# Fitting a helical minibinder to a bacterial cytochrome c domain

A surface of aromatic rings and prolines offers few partners for hydrogen bonds, so a binder must recognize it largely by shape while accommodating the charged groups nearby. The site studied here, on a bacterial cytochrome c domain-containing protein, posed that problem to a 67-residue minibinder.

Target sequence: MDARRRTLLSVLLLCLVAPAQAETDPVARGRYLIQVSGCNDCHTAGWMESAGQVAEGQWLTGSPLGWRGPWGTTYASNLRLVAQNLGERQWLEHARREWRPPMPWFNLRRMDDGDLLAIYRYIRHLGPAGSMVPAFVPPGQAPEKPYAQFPGAN

Starting binder: MKKLERLLQEAMETGDEEKMKEFMKEYKRQVKKHGHLSPEVRIFYMMFGHVLADNGNDELFEELEDT

In silico complex, binder last:
Amino acid sequence: MDARRRTLLSVLLLCLVAPAQAETDPVARGRYLIQVSGCNDCHTAGWMESAGQVAEGQWLTGSPLGWRGPWGTTYASNLRLVAQNLGERQWLEHARREWRPPMPWFNLRRMDDGDLLAIYRYIRHLGPAGSMVPAFVPPGQAPEKPYAQFPGAN
Amino acid sequence: MKKLERLLQEAMETGDEEKMKEFMKEYKRQVKKHGHLSPEVRIFYMMFGHVLADNGNDELFEELEDT
């Protein structure tokens, strides 16, 4: 077997491993997951209206926009304050709760622990900022504006 | 997207599996047109996921996850 072929194969294998090592950085991985999972859509005020033109320092501080439907009115929490107050185990338990609409709890349930912790570590890297969002408003009560109205009785 | 909104409302109000299947068909058409990363498509995905979970429709839920 030609020594040059063995050398080329070894170099190729090393090249294929390098991207996986970059993906093990939990802060970078968490930032990627936040973006592709759409966390900013709801947890960052003005994200959808600006087509994502929000400075990273303002990311994930929650939103005062209510999501109103038959479940009442929910608000996307300030994840930077939530993560500041939880350890890693508590974050895993928190993220895997069955959340009211529109929060897609079923997506978080399908993430492995490593990816949920990468998200946590990214949010901790951003640090605390902003204020608490409004509290859940039960069905049959009118929330303060602004809110997005979903179909169904409320 | 108005068709998706109407179908979502009907599925939510009735819990009818045939309405959920109609929504799924139209949703797939919209994903092909706009892509998964469109914020509007994501909102419909999130809401329909809740409808399927509330109604215990595991087959359609798995289909939604695969779309």

All structures and binding changes were computational predictions, not observations. Each step applied mutations to the baseline, the best binder so far.

## 1. Y45F+M46V+E65D

In the binder's third helix, Tyr45 touched target Phe106 and hydrogen-bonded to Asn107, while Met46 lay against target Pro104. Glu65, in the fourth helix, met target Arg110. The prediction was greatly reduced binding, with no reliable placement of the binder. Removing the hydroxyl and shortening the methionine may both have contributed.

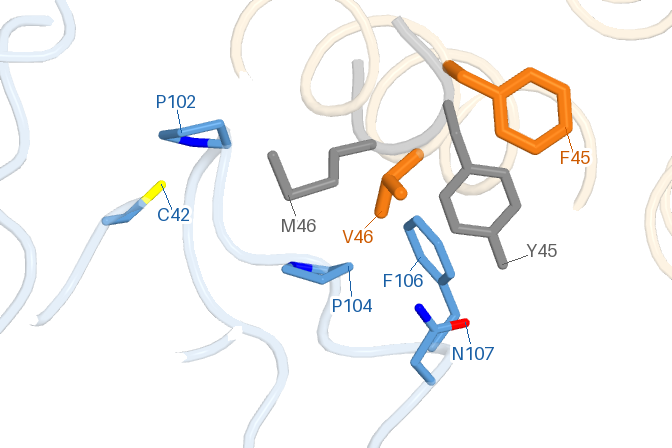
Y45F and M46V are overlaid on the baseline pose near target Pro104, Phe106 and Asn107, with old side chains gray, new ones orange and target residues blue. Only one of the repeated predictions is pictured each time, with dashes for its possible hydrogen bonds; a bond that most other predictions lack is treated as absent in the text.

## 2. M47W+E65D

Met47, in the third helix, nestled among target Trp71, Pro101, Pro102 and Phe150; Glu65 touched target Arg110. The modelled hold became far looser, and the docking uncertain. Tryptophan was plausibly too bulky for this recess, although its effect was not isolated.

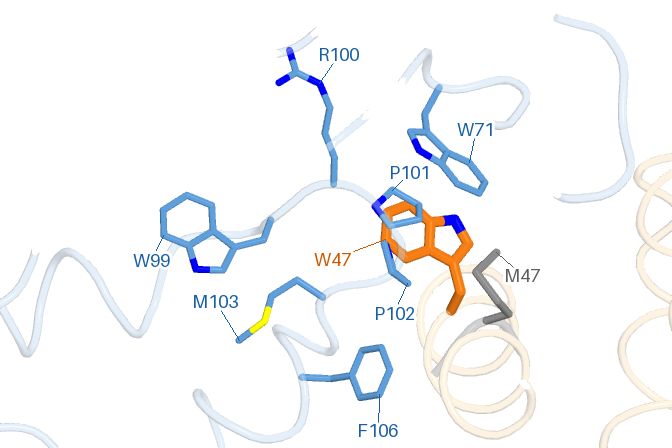
M47W is overlaid on the baseline pose among target Trp71, Pro101 and Pro102.

## 3. A53M+F61W

Ala53 of the third helix touched target Trp105, and Phe61 of the fourth touched target Phe106. The mutations rendered the binder much less sticky in the model. No dependable complex emerged, perhaps because one or both larger side chains crowded the target's rings.

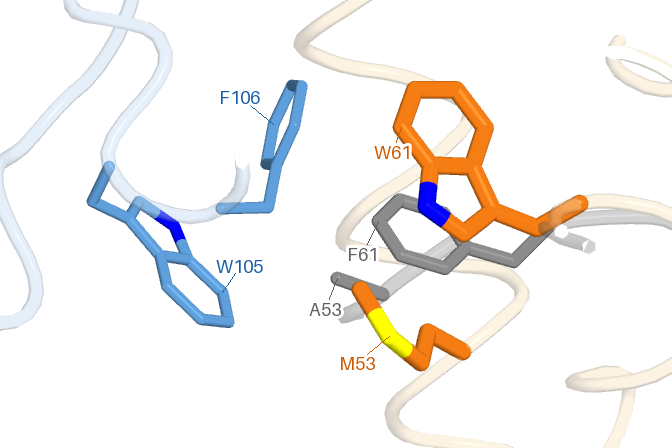
A53M and F61W are overlaid on the baseline pose beside target Trp105 and Phe106.

## 4. L8F+E65A

Leu8, in the first helix, grazed target Pro151, while Glu65 rested against target Arg110. The pair was predicted to impair binding. Phe8 reached the proline and binder Glu62 formed a salt bridge to the arginine, but Ala65 scarcely touched it, and binder Met12 left target Pro70. The lost packing apparently outweighed the gains.

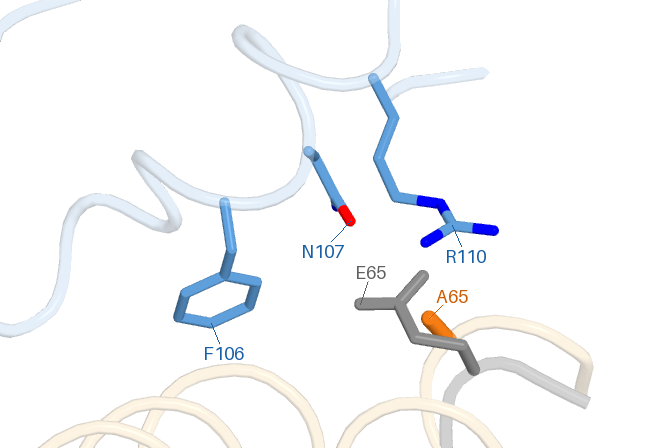
E65A is shown with target Phe106, Asn107 and Arg110.

## 5. L37V+R42M+E65V

Loop residue Leu37 brushed target Val36, Arg42 of the third helix formed a salt bridge with target Asp41, and Glu65 met target Arg110. Modelling suggested that the binder lost affinity. Its position was uncertain, but methionine cannot form the salt bridge, a possible cause.

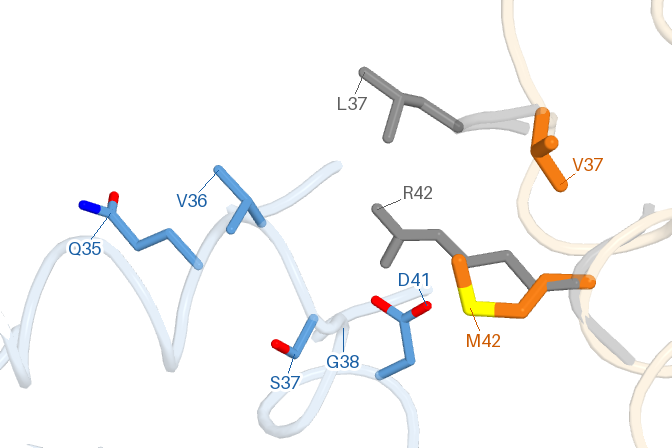
L37V and R42M appear near target Val36 and Asp41.

## 6. M47Q+E65T

Met47 occupied the target's recess of prolines and aromatic rings, and Glu65 adjoined target Arg110. The computed result was reduced binding, without a trustworthy pose. Glutamine approximates methionine in length, but its amide may have been costly to bury.

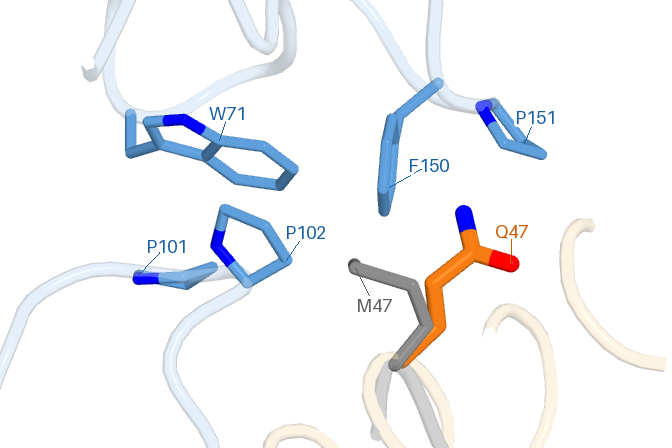
M47Q is shown among target Trp71, Pro101, Pro102 and Phe150.

## 7. M12H+H50N

Met12, in the first helix, touched target Pro70 and Pro151. His50, in the third, lay against target Pro101, Pro102 and Phe106 and hydrogen-bonded to the Met103 backbone. The predicted grip loosened sharply, leaving the geometry unresolved. Asparagine may have lacked the ring's reach, or histidine may have suited the prolines less than methionine did.

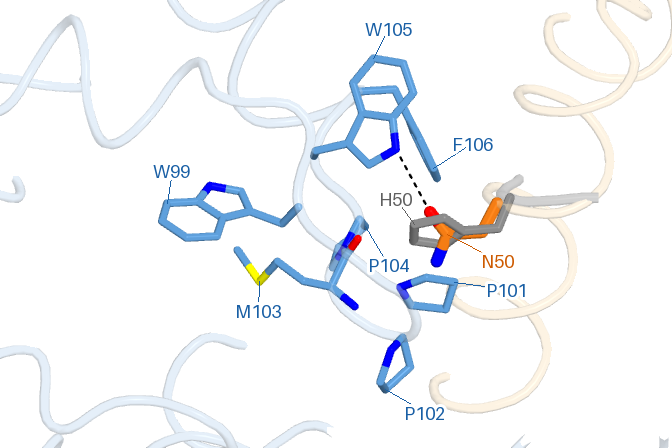
H50N appears with target Pro101, Pro102, Met103 and Phe106.

## 8. M12I+R42Y

Met12 contacted target Pro70 and Pro151, and Arg42 paired with target Asp41. These mutations made the modelled binder far less adhesive, with no convincing bound arrangement. As in step 5, the charge pair was removed, though branching at position 12 could also have mattered.

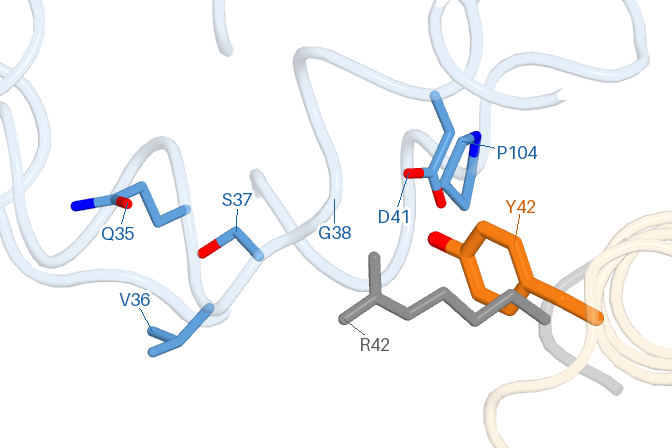
R42Y is shown near target Val36, Gly38 and Asp41.

## 9. I43A+M47D+E65Q

Ile43, in the third helix, touched target Met48, Trp67 and Phe150; Met47 filled the neighbouring recess, and Glu65 met target Arg110. The combination was expected to impair binding severely. The binder could not be placed reliably. Lost nonpolar surface and a carboxylate facing the recess were both likely penalties.

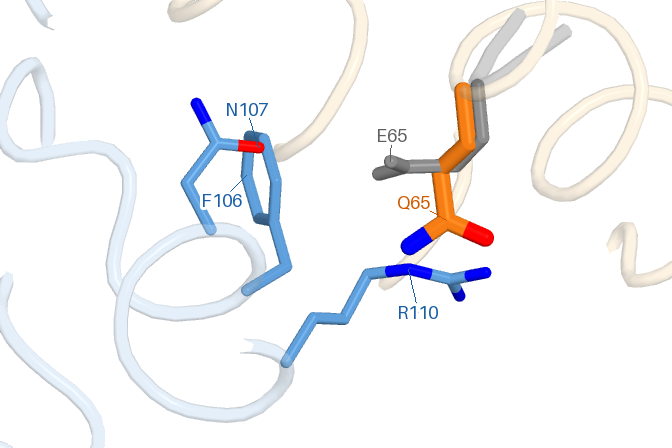
E65Q is overlaid on the baseline pose near target Phe106, Asn107 and Arg110.

## 10. F61E+E65Q

Phe61 and Glu65 joined the fourth helix to target Phe106 and Arg110, respectively. Modelling indicated a large loss of affinity and gave no secure pose. Glutamate was presumably a poor substitute for a ring against the target's phenylalanine. The starting binder remained the baseline.

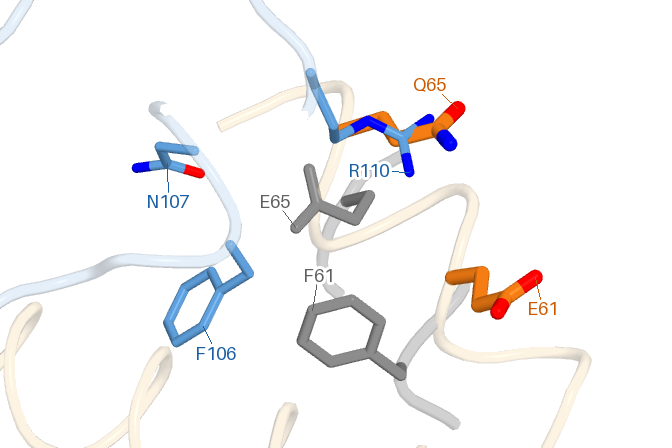
F61E and E65Q are overlaid on the baseline pose beside target Phe106 and Arg110.

## 11. A53I+E65M

Ala53 offered only a methyl group to target Trp105, and Glu65 lay along target Arg110. The prediction was greatly enhanced binding, and this variant became the baseline.

Ile53 and Met65 kept those partners, and both also reached target Phe106. Binder Glu62 gained a salt bridge to target Arg110, and binder Pro39 met target Asp41. Meanwhile, binder Tyr45 and Met47 lost contact with target Phe106 and Pro102, respectively. Fuller nonpolar coverage of Phe106 probably explained the gain, although neither mutation could be credited alone.

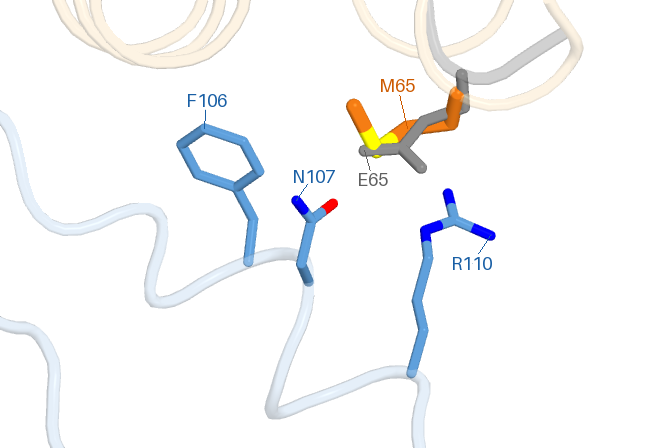
E65M is shown with target Phe106, Asn107 and Arg110.

## 12. Q9A+Y45H

Gln9, in the first helix, touched target Pro151, while Tyr45 both leaned on and hydrogen-bonded to target Asn107. The computed hold tightened, and both mutations were carried forward. Ala9 still met the proline, and His45 kept the hydrogen bond without the packing. Binder Leu37 settled against target Val36, and binder Met47 regained target Pro102, suggesting that smaller side chains allowed better seating.

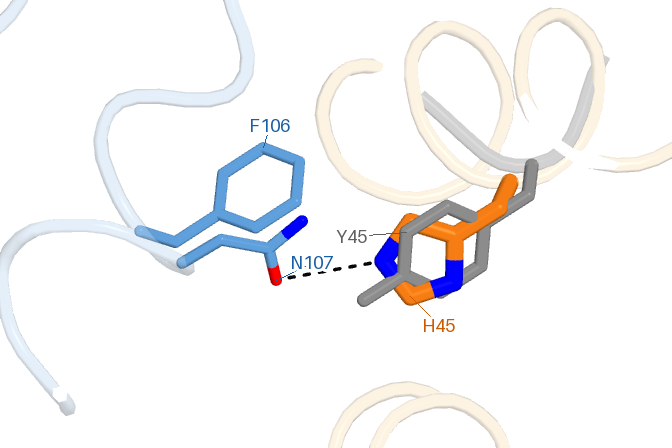
Y45H appears beside target Phe106 and Asn107.

## 13. F61R+M65L

Phe61 and Met65 both covered target Phe106, the methionine also touching target Arg110. The mutations left the binder much less sticky in the model. Leu65 kept both contacts and added a backbone hydrogen bond to the arginine, but Arg61 found no stable partner. Binder Asp66 replaced Glu62 in the salt bridge, and binder Arg42 hydrogen-bonded to the target's Val36 backbone. These polar contacts apparently could not replace the aromatic packing.

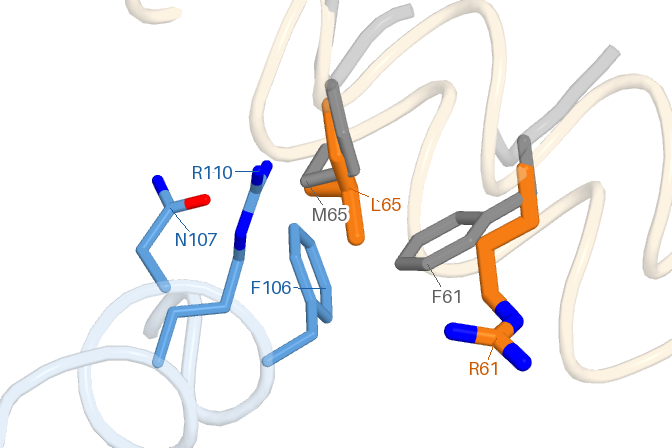
F61R and M65L are shown with target Phe106 and Arg110.

## 14. E13A+H36K

Glu13, in the first helix, skimmed target Pro151, and loop residue His36 had no lasting target contact. The pair made essentially no difference to predicted binding, so the baseline stood. Neither new side chain engaged the target steadily, consistent with peripheral positions.

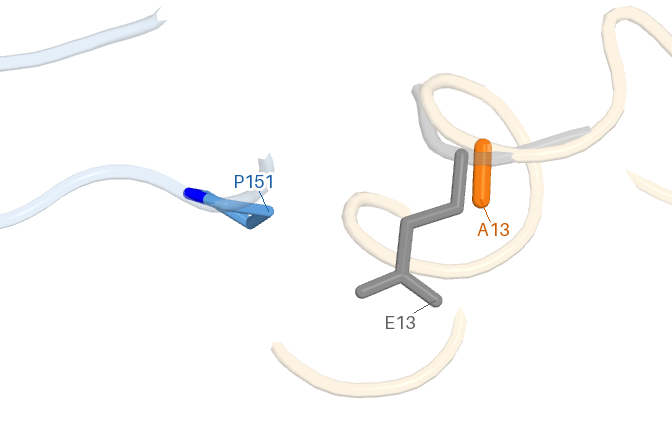
E13A appears near target Pro151.

## 15. I53V+M65Q

Ile53 spanned target Trp105 and Phe106, and Met65 spanned target Phe106 and Arg110. Modelling suggested that affinity fell. Both replacements lost Phe106 while keeping their other partners. Gln65 hydrogen-bonded to target Asn107, but binder His45 ceased to. The result supported the inference that covering Phe106 mattered.

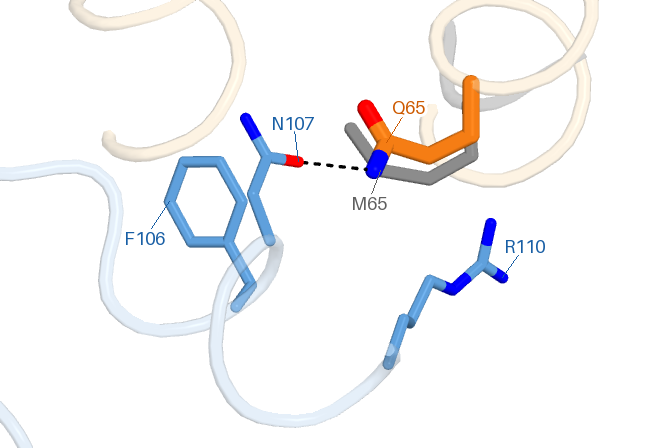
M65Q is shown with target Phe106, Asn107 and Arg110.

## 16. M12Q+G49I

Met12 rested on target Pro151, and Gly49, in the third helix, only just reached target Phe106. The computed result was sharply reduced binding, with no credible docking. Isoleucine may have found no room where glycine had fitted, though the more polar Gln12 could have shared the blame.

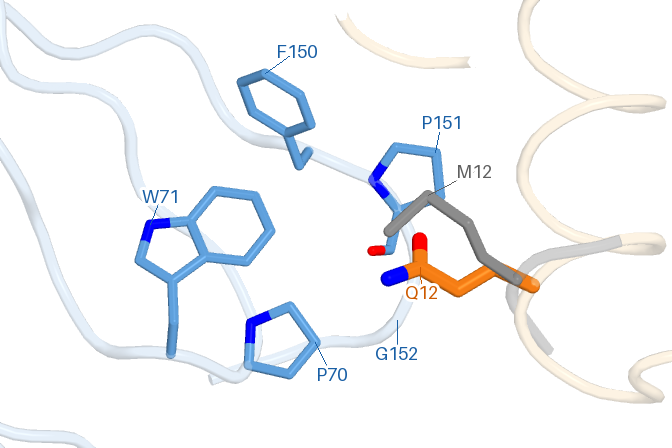
M12Q appears among target Pro70, Trp71, Phe150 and Pro151.

## 17. A9Y+H36K+I43L

Ala9 touched target Pro151, His36 lacked a steady partner, and Ile43 lay against target Trp67. The combination was predicted to improve binding and was retained. Tyr9 covered target Phe150 as well as Pro151, and binder Met12 gained target Trp71 and Phe150. Leu43 kept its tryptophan contact, and Lys36 remained free. Broader packing by the first helix was a plausible cause, although no variant isolated it.

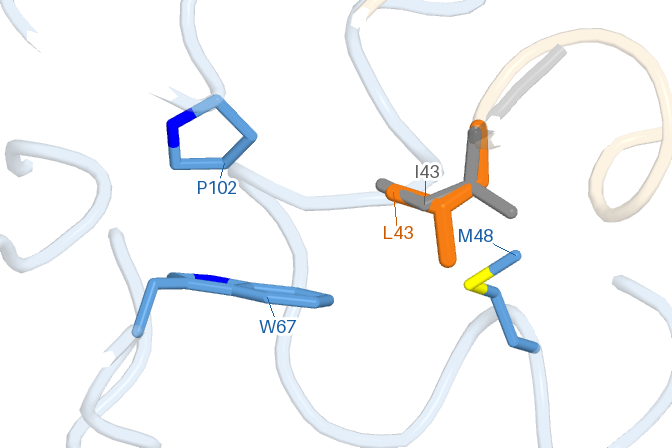
I43L is shown with target Met48, Trp67 and Pro102.

## What the target asked of a binder

The best design came from step 17 and carried Q9Y+H36K+I43L+Y45H+A53I+E65M relative to the start. Its predicted binding was far better, and its interface was modelled with confidence.

Final binder: MKKLERLLYEAMETGDEEKMKEFMKEYKRQVKKHGKLSPEVRLFHMMFGHVLIDNGNDELFEELMDT

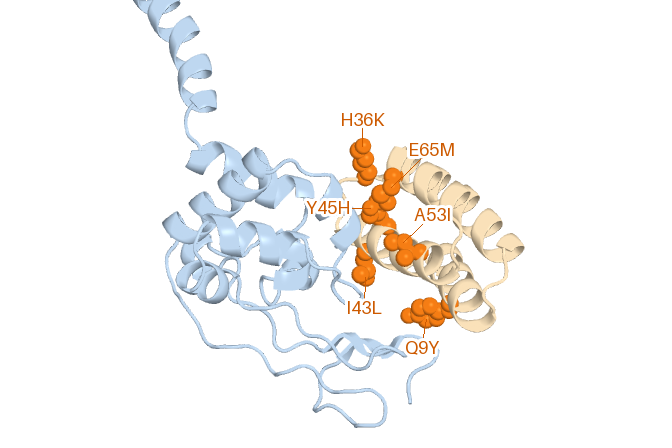
The final complex shows the target in pale blue and the binder in pale orange, with side chains that differ from the start as orange spheres.

The predictions favored nonpolar coverage of two target patches. Binder Ile53, Phe61 and Met65 surrounded target Phe106, while Tyr9, Met12 and the flexible Met47 covered the target's Trp71, Phe150 and nearby prolines. Aliphatic side chains at binder positions 43 and 46 met target Trp67 and Pro104.

The favored polar residues had specific partners: Arg42 with target Asp41, Glu62 with target Arg110, His50 with the target's Met103 backbone, and histidine or tyrosine at 45 with target Asn107.

The predictions disfavored variants with charge at binder position 61, polar or very bulky residues at 47, a large residue at 49, or the loss of Arg42 or His50. Because mutations always came in groups, each of these preferences remained an inference.